User: The target is the DUF2267 domain-containing protein from Actinomycetes.

Target sequence: MKYNEFIEAVAGRVGGSQDEAAVLAVAVLATLAERLTADEAHDLSSELPKALQGPLRGRRSRPAEAFGVDEFVRRVAERAGVGPDRARVGTRAVFATLHEAVSGGEFRDVVAQLPPEFADLIETVPRHTRAPG

Starting nanobody, numbered sequentially along the chain: QVQLVESGGGLAQAGGSLRLSCAASGRTSDLQTMAWFRQPPGKEREFVAAGFKNVDFTYYADSVKGRFTISRDNAKNTVYLQMNSLKPEDTAVYYCAAIEEYYANLAYRYQYWGQGTQVTVSS

The two are predicted to dock like this:
Amino acid sequence: MKYNEFIEAVAGRVGGSQDEAAVLAVAVLATLAERLTADEAHDLSSELPKALQGPLRGRRSRPAEAFGVDEFVRRVAERAGVGPDRARVGTRAVFATLHEAVSGGEFRDVVAQLPPEFADLIETVPRHTRAPG
Amino acid sequence: QVQLVESGGGLAQAGGSLRLSCAASGRTSDLQTMAWFRQPPGKEREFVAAGFKNVDFTYYADSVKGRFTISRDNAKNTVYLQMNSLKPEDTAVYYCAAIEEYYANLAYRYQYWGQGTQVTVSS
Repeated sequence: MKYNEFIEAVAGRVGGSQDEAAVLAVAVLATLAERLTADEAHDLSSELPKALQGPLRGRRSRPAEAFGVDEFVRRVAERAGVGPDRARVGTRAVFATLHEAVSGGEFRDVVAQLPPEFADLIETVPRHTRAPG
Repeated sequence: QVQLVESGGGLAQAGGSLRLSCAASGRTSDLQTMAWFRQPPGKEREFVAAGFKNVDFTYYADSVKGRFTISRDNAKNTVYLQMNSLKPEDTAVYYCAAIEEYYANLAYRYQYWGQGTQVTVSS
């Protein structure tokens, strides 16, 4: 998936501008880099557009932090400068877009490092589409 | 420690242009995000633009998008803000800020701040 396609997919899912979608994407990826092992963050980055790889690759040999979904969403909200509800919507949108953009095996590897409370964040989120036609 | 020094502020007419510079010195190798914020008279400080080290993405507040361009010279540890099509509402003190992580628009998360440079846009 190309950068513009990734950002458009996030924007369609959050119902926002492409700039907000890009900020949310960077915020979620940077938060994932803290929550995942360095090896998994690197593997995930290799399946993303070049412009989105930096947030996942800036962490060399740091141990994964063990925080839950509420702290994850709080960090996304702070990084993106949005309220907690918008951060949760954005986090779900980015996870759904990752599921579409990367291989099924890579997405499964990411999910395997997340505790079960992340289930609601990793559920498929449909894009907000214009009327058919 | 990191020190940030802004320059290039001044008086402009509406529709005019200014270019701000922010030179970073000290232990700059770990900086990942450099950004511009501004504080209009009587208002809270607001985000303007951010650039990320080793990322082909620049982020702008809606109010400046298409008019302002952030760029970075890693060799000089300097970030620039080209401000075109200036409006009176762009009048503010402009601050350069930096952090060793990837952050977008939350001012309180930025670790290092310059002293600010005044930009005044007359109608």

Expert: All structures and binding outcomes here come from computation, not from measurement.

User: Does the mutant with M34A and Y108G show enhanced affinity over the starting nanobody?

Expert: No, predicted affinity is comparable. These swaps remove most of a side chain in CDR1 and an aromatic ring in CDR3. Neither design settles reliably on the target, so the tie says little about either position. The starting nanobody remains the template, the best design so far.

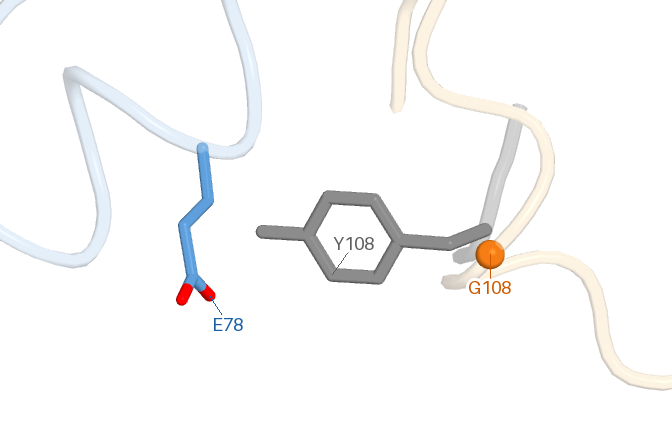
Y108G near target E78, with the old side chain in gray, the new one in orange and target residues in blue. In every panel, a dashed line is a polar contact in that particular model; the text counts only contacts that most of the models share.

User: How does Y102M alter the way the binder recognises the target?

Expert: Predicted recognition worsens. A flexible methionine replaces a flat aromatic ring in CDR3, but the placement is uncertain before and after, so no particular contact can be blamed. Y102 stays.

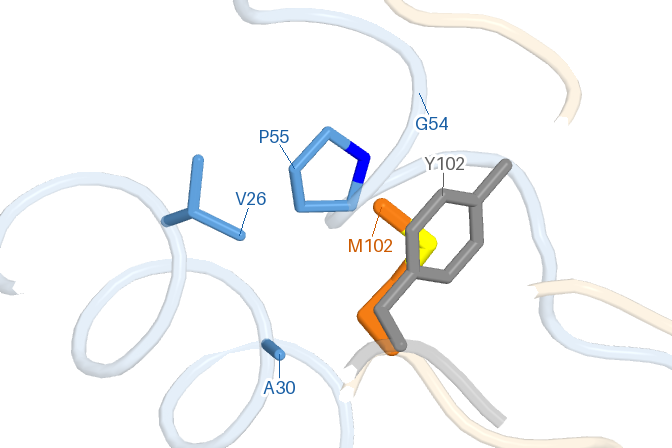
Y102M with target V26, A30, G54 and P55.

User: Rank the mutant with V55F and F57M against the template: which binds more strongly?

Expert: The template is predicted to bind more strongly. In CDR2, position 55 gains a bulky ring while position 57 loses one. There is still no trustworthy pose to explain the result or separate the two effects, and both swaps are dropped.

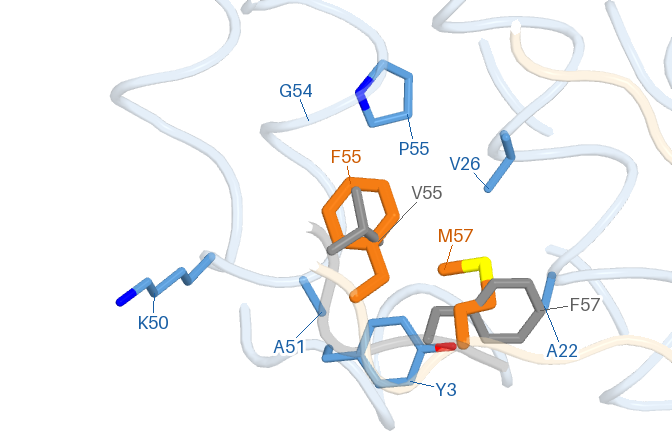
V55F and F57M with target Y3, A22, V26, A51 and P55.

User: Does Y102R enhance affinity?

Expert: No, computed affinity is diminished, again without a dependable pose. Both a neutral and a positively charged flexible chain now fall short of tyrosine, which hints that its ring is useful. The template is unchanged.

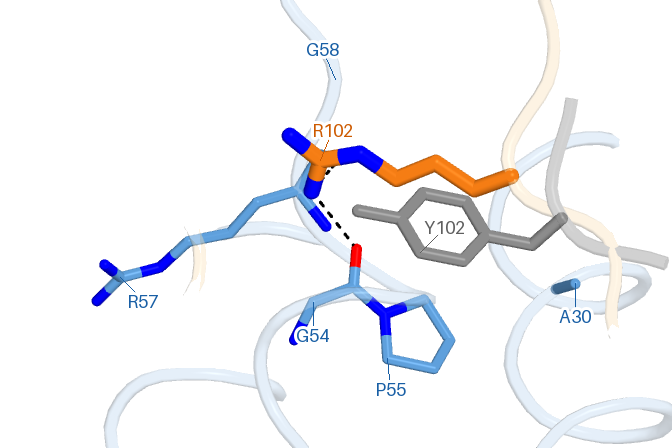
Y102R with target A30, G54, P55, R57 and G58.

User: What do N54G and A104V together do to recognition?

Expert: Recognition improves in the prediction, and a credible pose emerges where there was none. In CDR2, the binder's new G54 forms a backbone-to-backbone hydrogen bond with the target's own G54. In CDR3, V104 makes the same kind of bond with target R79 and rests against target A80.

Glycine may let its loop approach the helix closely, while valine offers more nonpolar surface than alanine. Neither can take the credit alone, and both enter the template.

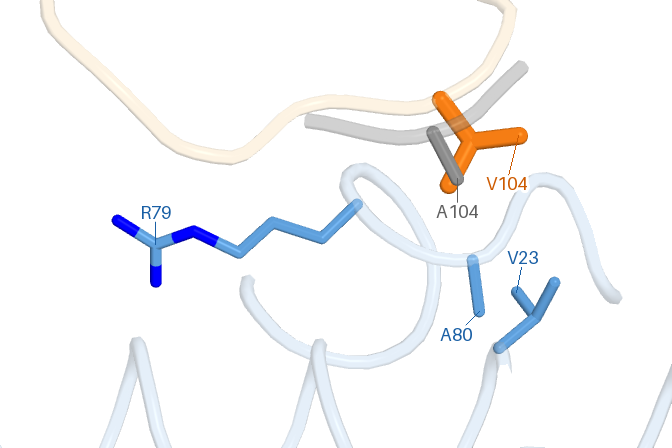
A104V with target V23, R79 and A80.

User: Which binds more strongly, the template or a mutant with F52Y and D56P?

Expert: The mutant appears stronger in the model. Both swaps lie in CDR2. F52 has no consistent partner, whereas Y52 lies against target V26. D56 touches target A51 and hydrogen-bonds to it through the backbone. P56, which has no backbone NH, loses that bond but nestles against both A51 and target Y3.

Binder V55 also shifts from target P55 to Y3, and binder Y102 loses a backbone hydrogen bond to target R79. Better nonpolar packing plausibly outweighs the lost bonds, and proline may stiffen the loop. The pair is carried forward.

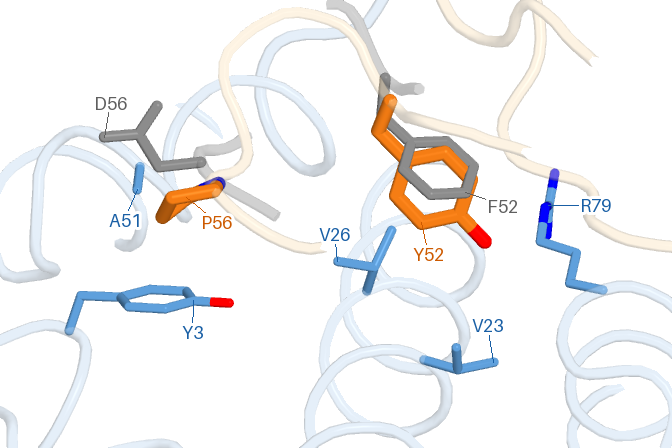
F52Y and D56P with target Y3, V23, V26, A51 and R79.

User: Does I99T show enhanced affinity over this template?

Expert: Yes, predicted affinity is greatly enhanced. Neither isoleucine nor threonine at this CDR3 position keeps in touch with the target, so contacts do not explain the gain. The smaller, more polar side chain might help the loop adopt a suitable shape, but that is conjecture. T99 joins the template.

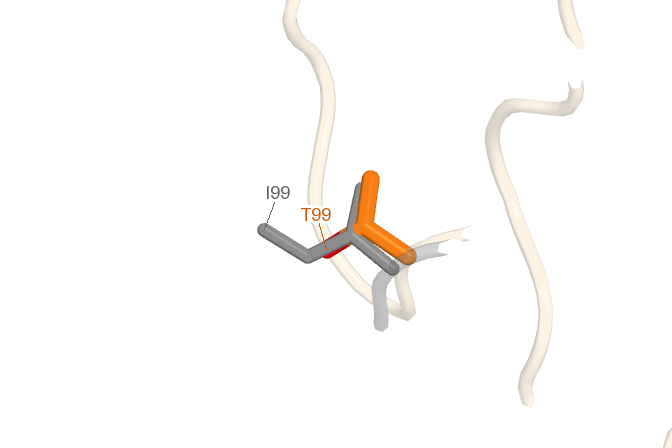
I99T, with no target residue close enough to be drawn.

User: How does V55I alter recognition?

Expert: Modelled recognition is essentially unchanged. In CDR2, V55 sits against target Y3 and V26, while the slightly longer isoleucine keeps Y3 and trades V26 for P55. Exchanging one nonpolar neighbour for another seems to bring no net benefit, so V55 stays.

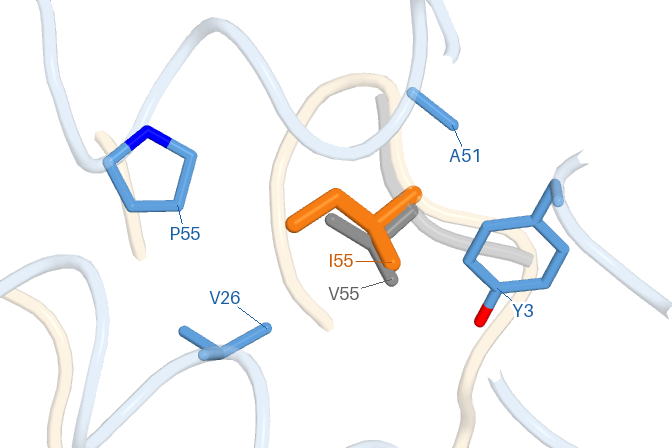
V55I with target Y3, V26, A51 and P55.

User: How does a mutant with F57L and R109E rank against the template?

Expert: The template is predicted to bind far more strongly. In CDR2, leucine keeps the contacts that F57 makes with target A22 and V23. In CDR3, however, R109 forms a salt bridge with target E78, and glutamate replaces it with two negative charges side by side.

A new salt bridge between binder E101 and target R62 does not compensate. Charge reversal is the likelier cause, though this pair cannot establish it. Neither swap is kept.

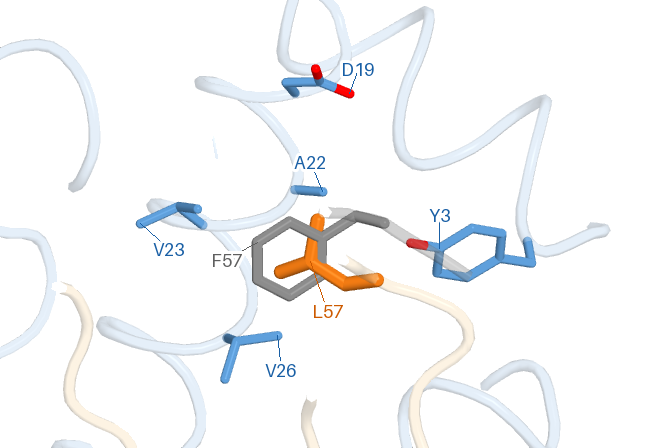
F57L with target Y3, D19, A22, V23 and V26.

User: Does R109D on its own enhance affinity?

Expert: No, predicted affinity is sharply diminished. The salt bridge to target E78 is gone, and the nanobody no longer has a well-defined placement. This swap isolates position 109 and supports the inference that an acidic side chain is a poor match for E78. R109 stays.

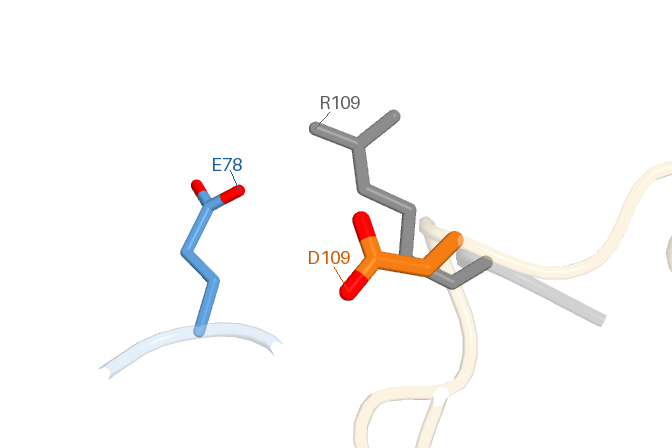
R109D with target E78.

User: How does recognition respond to G54R with E100L?

Expert: It worsens in the model. Binder position 54 only grazes target A51, as glycine or as arginine, and CDR3 position 100 has no lasting contact either way. The losses lie elsewhere: binder Y59 leaves target V23, and binder E101 loses a salt bridge with target R79. One or both swaps may disturb the loops indirectly, and the template stands.

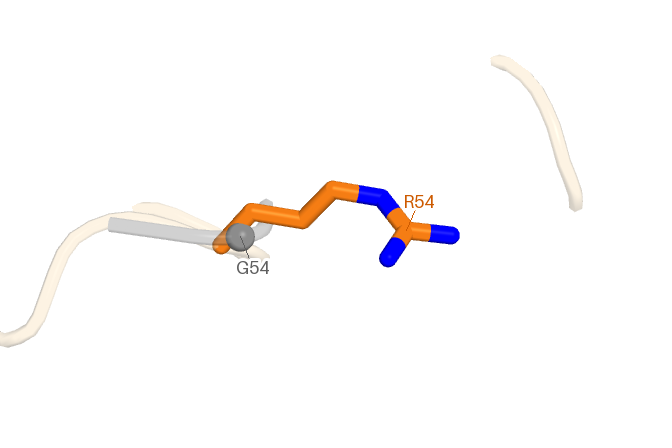
G54R, with no target residue close enough to be drawn.

User: Rank F57N against the template: which binds more strongly?

Expert: The mutant is predicted to be stronger. F57 offers only nonpolar contact with target A22 and V23. Asparagine gives up V23, keeps A22, leans on target Y3, and hydrogen-bonds to both Y3 and target D19.

Its small amide can donate and accept hydrogen bonds, which probably suits this partly polar spot better than a phenyl ring. The gain comes despite the loss of the salt bridge from binder E101 to target R79, so that bridge looks dispensable. N57 enters the template.

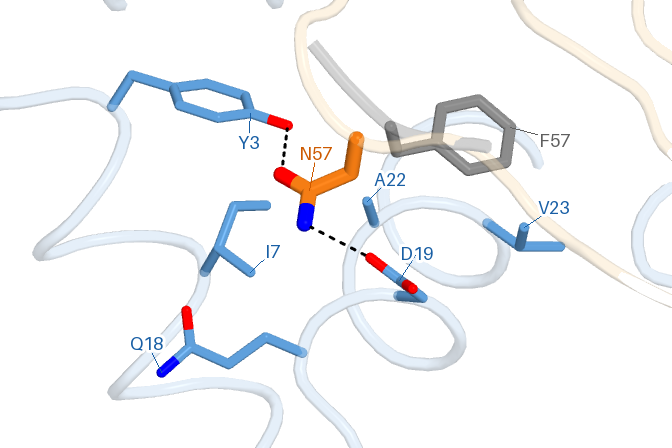
F57N with target Y3, I7, Q18, D19, A22 and V23.

User: Do G54V and Y102I together enhance affinity?

Expert: No, computed affinity is greatly diminished. In the template, binder G54 just brushes target A51, while Y102 spreads across target V26, A30 and P55. The mutant has no reliable pose.

Isoleucine may be unable to span that nonpolar patch, consistent with the setbacks from methionine and arginine at 102. Valine could also restrict the backbone at 54. The blame cannot be divided, and both swaps are discarded.

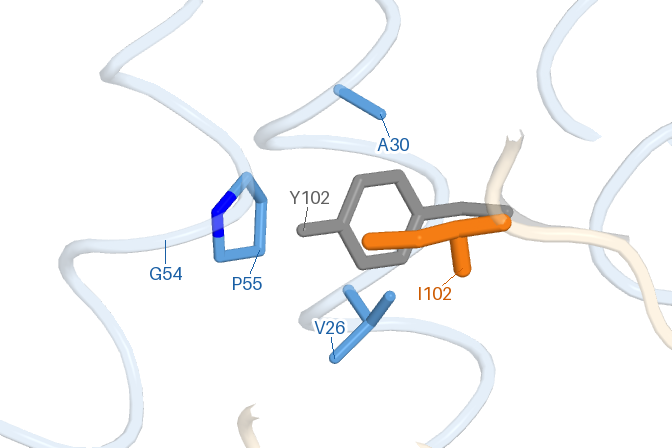
Y102I with target V26, A30, G54 and P55.

User: How do Y103H and V104I alter recognition?

Expert: Predicted recognition is about the same. In CDR3, histidine lies along target E78 and R79, as tyrosine does. Isoleucine keeps valine's contact with target V23 and its backbone hydrogen bond to R79, and adds contact with A80. Meanwhile, binder N57 loses its packing against target Y3. These conservative swaps seem to preserve most of the fit, and the template is retained.

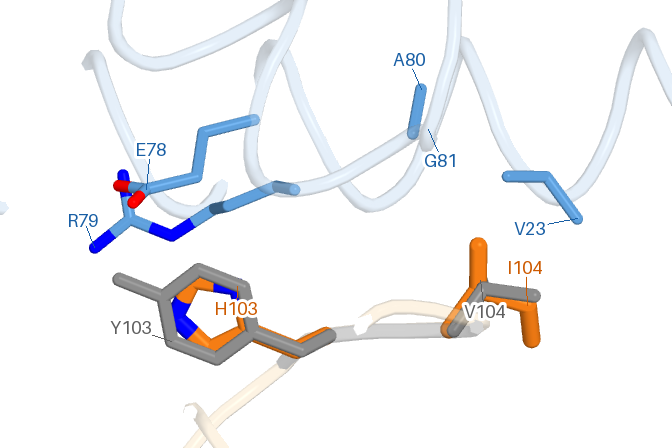
Y103H and V104I with target V23, E78, R79, A80 and G81.

User: Which binds more strongly, the template or a mutant with V104M and Y108R?

Expert: Neither; the predictions look equivalent. Methionine keeps both the V23 contact and the backbone bond to target R79. At CDR3 position 108, tyrosine's hydrogen bond to target E78 becomes a salt bridge, and binder N57 gains packing against target D19.

With R109 already paired to E78, a second positive charge may add little, although the two swaps could also offset each other. Neither is adopted.

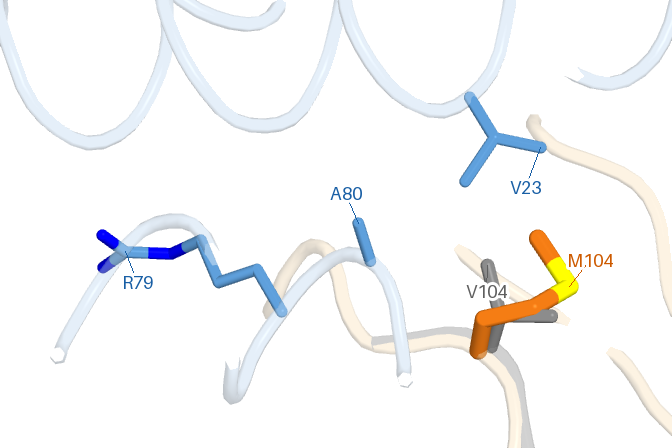
V104M with target V23, R79 and A80.

User: Which design is best overall, and what does this target want from a binder?

Expert: The best is the template carrying F52Y, N54G, D56P, F57N, I99T and A104V. It is predicted to bind far better than the starting nanobody, with a confidently modelled interface.

Final sequence: QVQLVESGGGLAQAGGSLRLSCAASGRTSDLQTMAWFRQPPGKEREFVAAGYKGVPNTYYADSVKGRFTISRDNAKNTVYLQMNSLKPEDTAVYYCAATEEYYVNLAYRYQYWGQGTQVTVSS

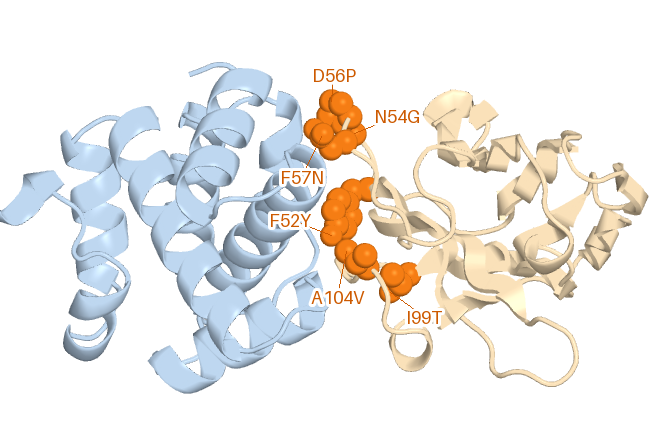
The final complex, with the target in pale blue, the binder in pale orange and side chains that differ from the start as orange spheres.

The predictions favor CDR2 and CDR3 covering a largely nonpolar helical surface, with polar partners at its edges. Aromatic side chains suit the nonpolar part: binder Y52 meets target V23 and V26, and Y102 covers V26, A30 and P55. Compact binder V55 and P56 sit against target Y3. Position 104 accepts valine, isoleucine or methionine beside target V23, each keeping the backbone bond to R79.

At the edges, the predictions favor a small amide at binder position 57 to hydrogen-bond with target Y3 and D19, while binder Y59 rests on D19, E20 and V23. Around target E78, they favor a positive charge at 109, supported by a hydrogen-bond donor at 108 and packing from binder Y103 and L106. They also favor threonine at 99, despite its lack of steady contact.

Above all, they argue against an acidic residue at 109 and against replacing the ring at 102 with methionine or arginine. Enlarging binder G54 also looks risky, though that evidence comes only from paired swaps.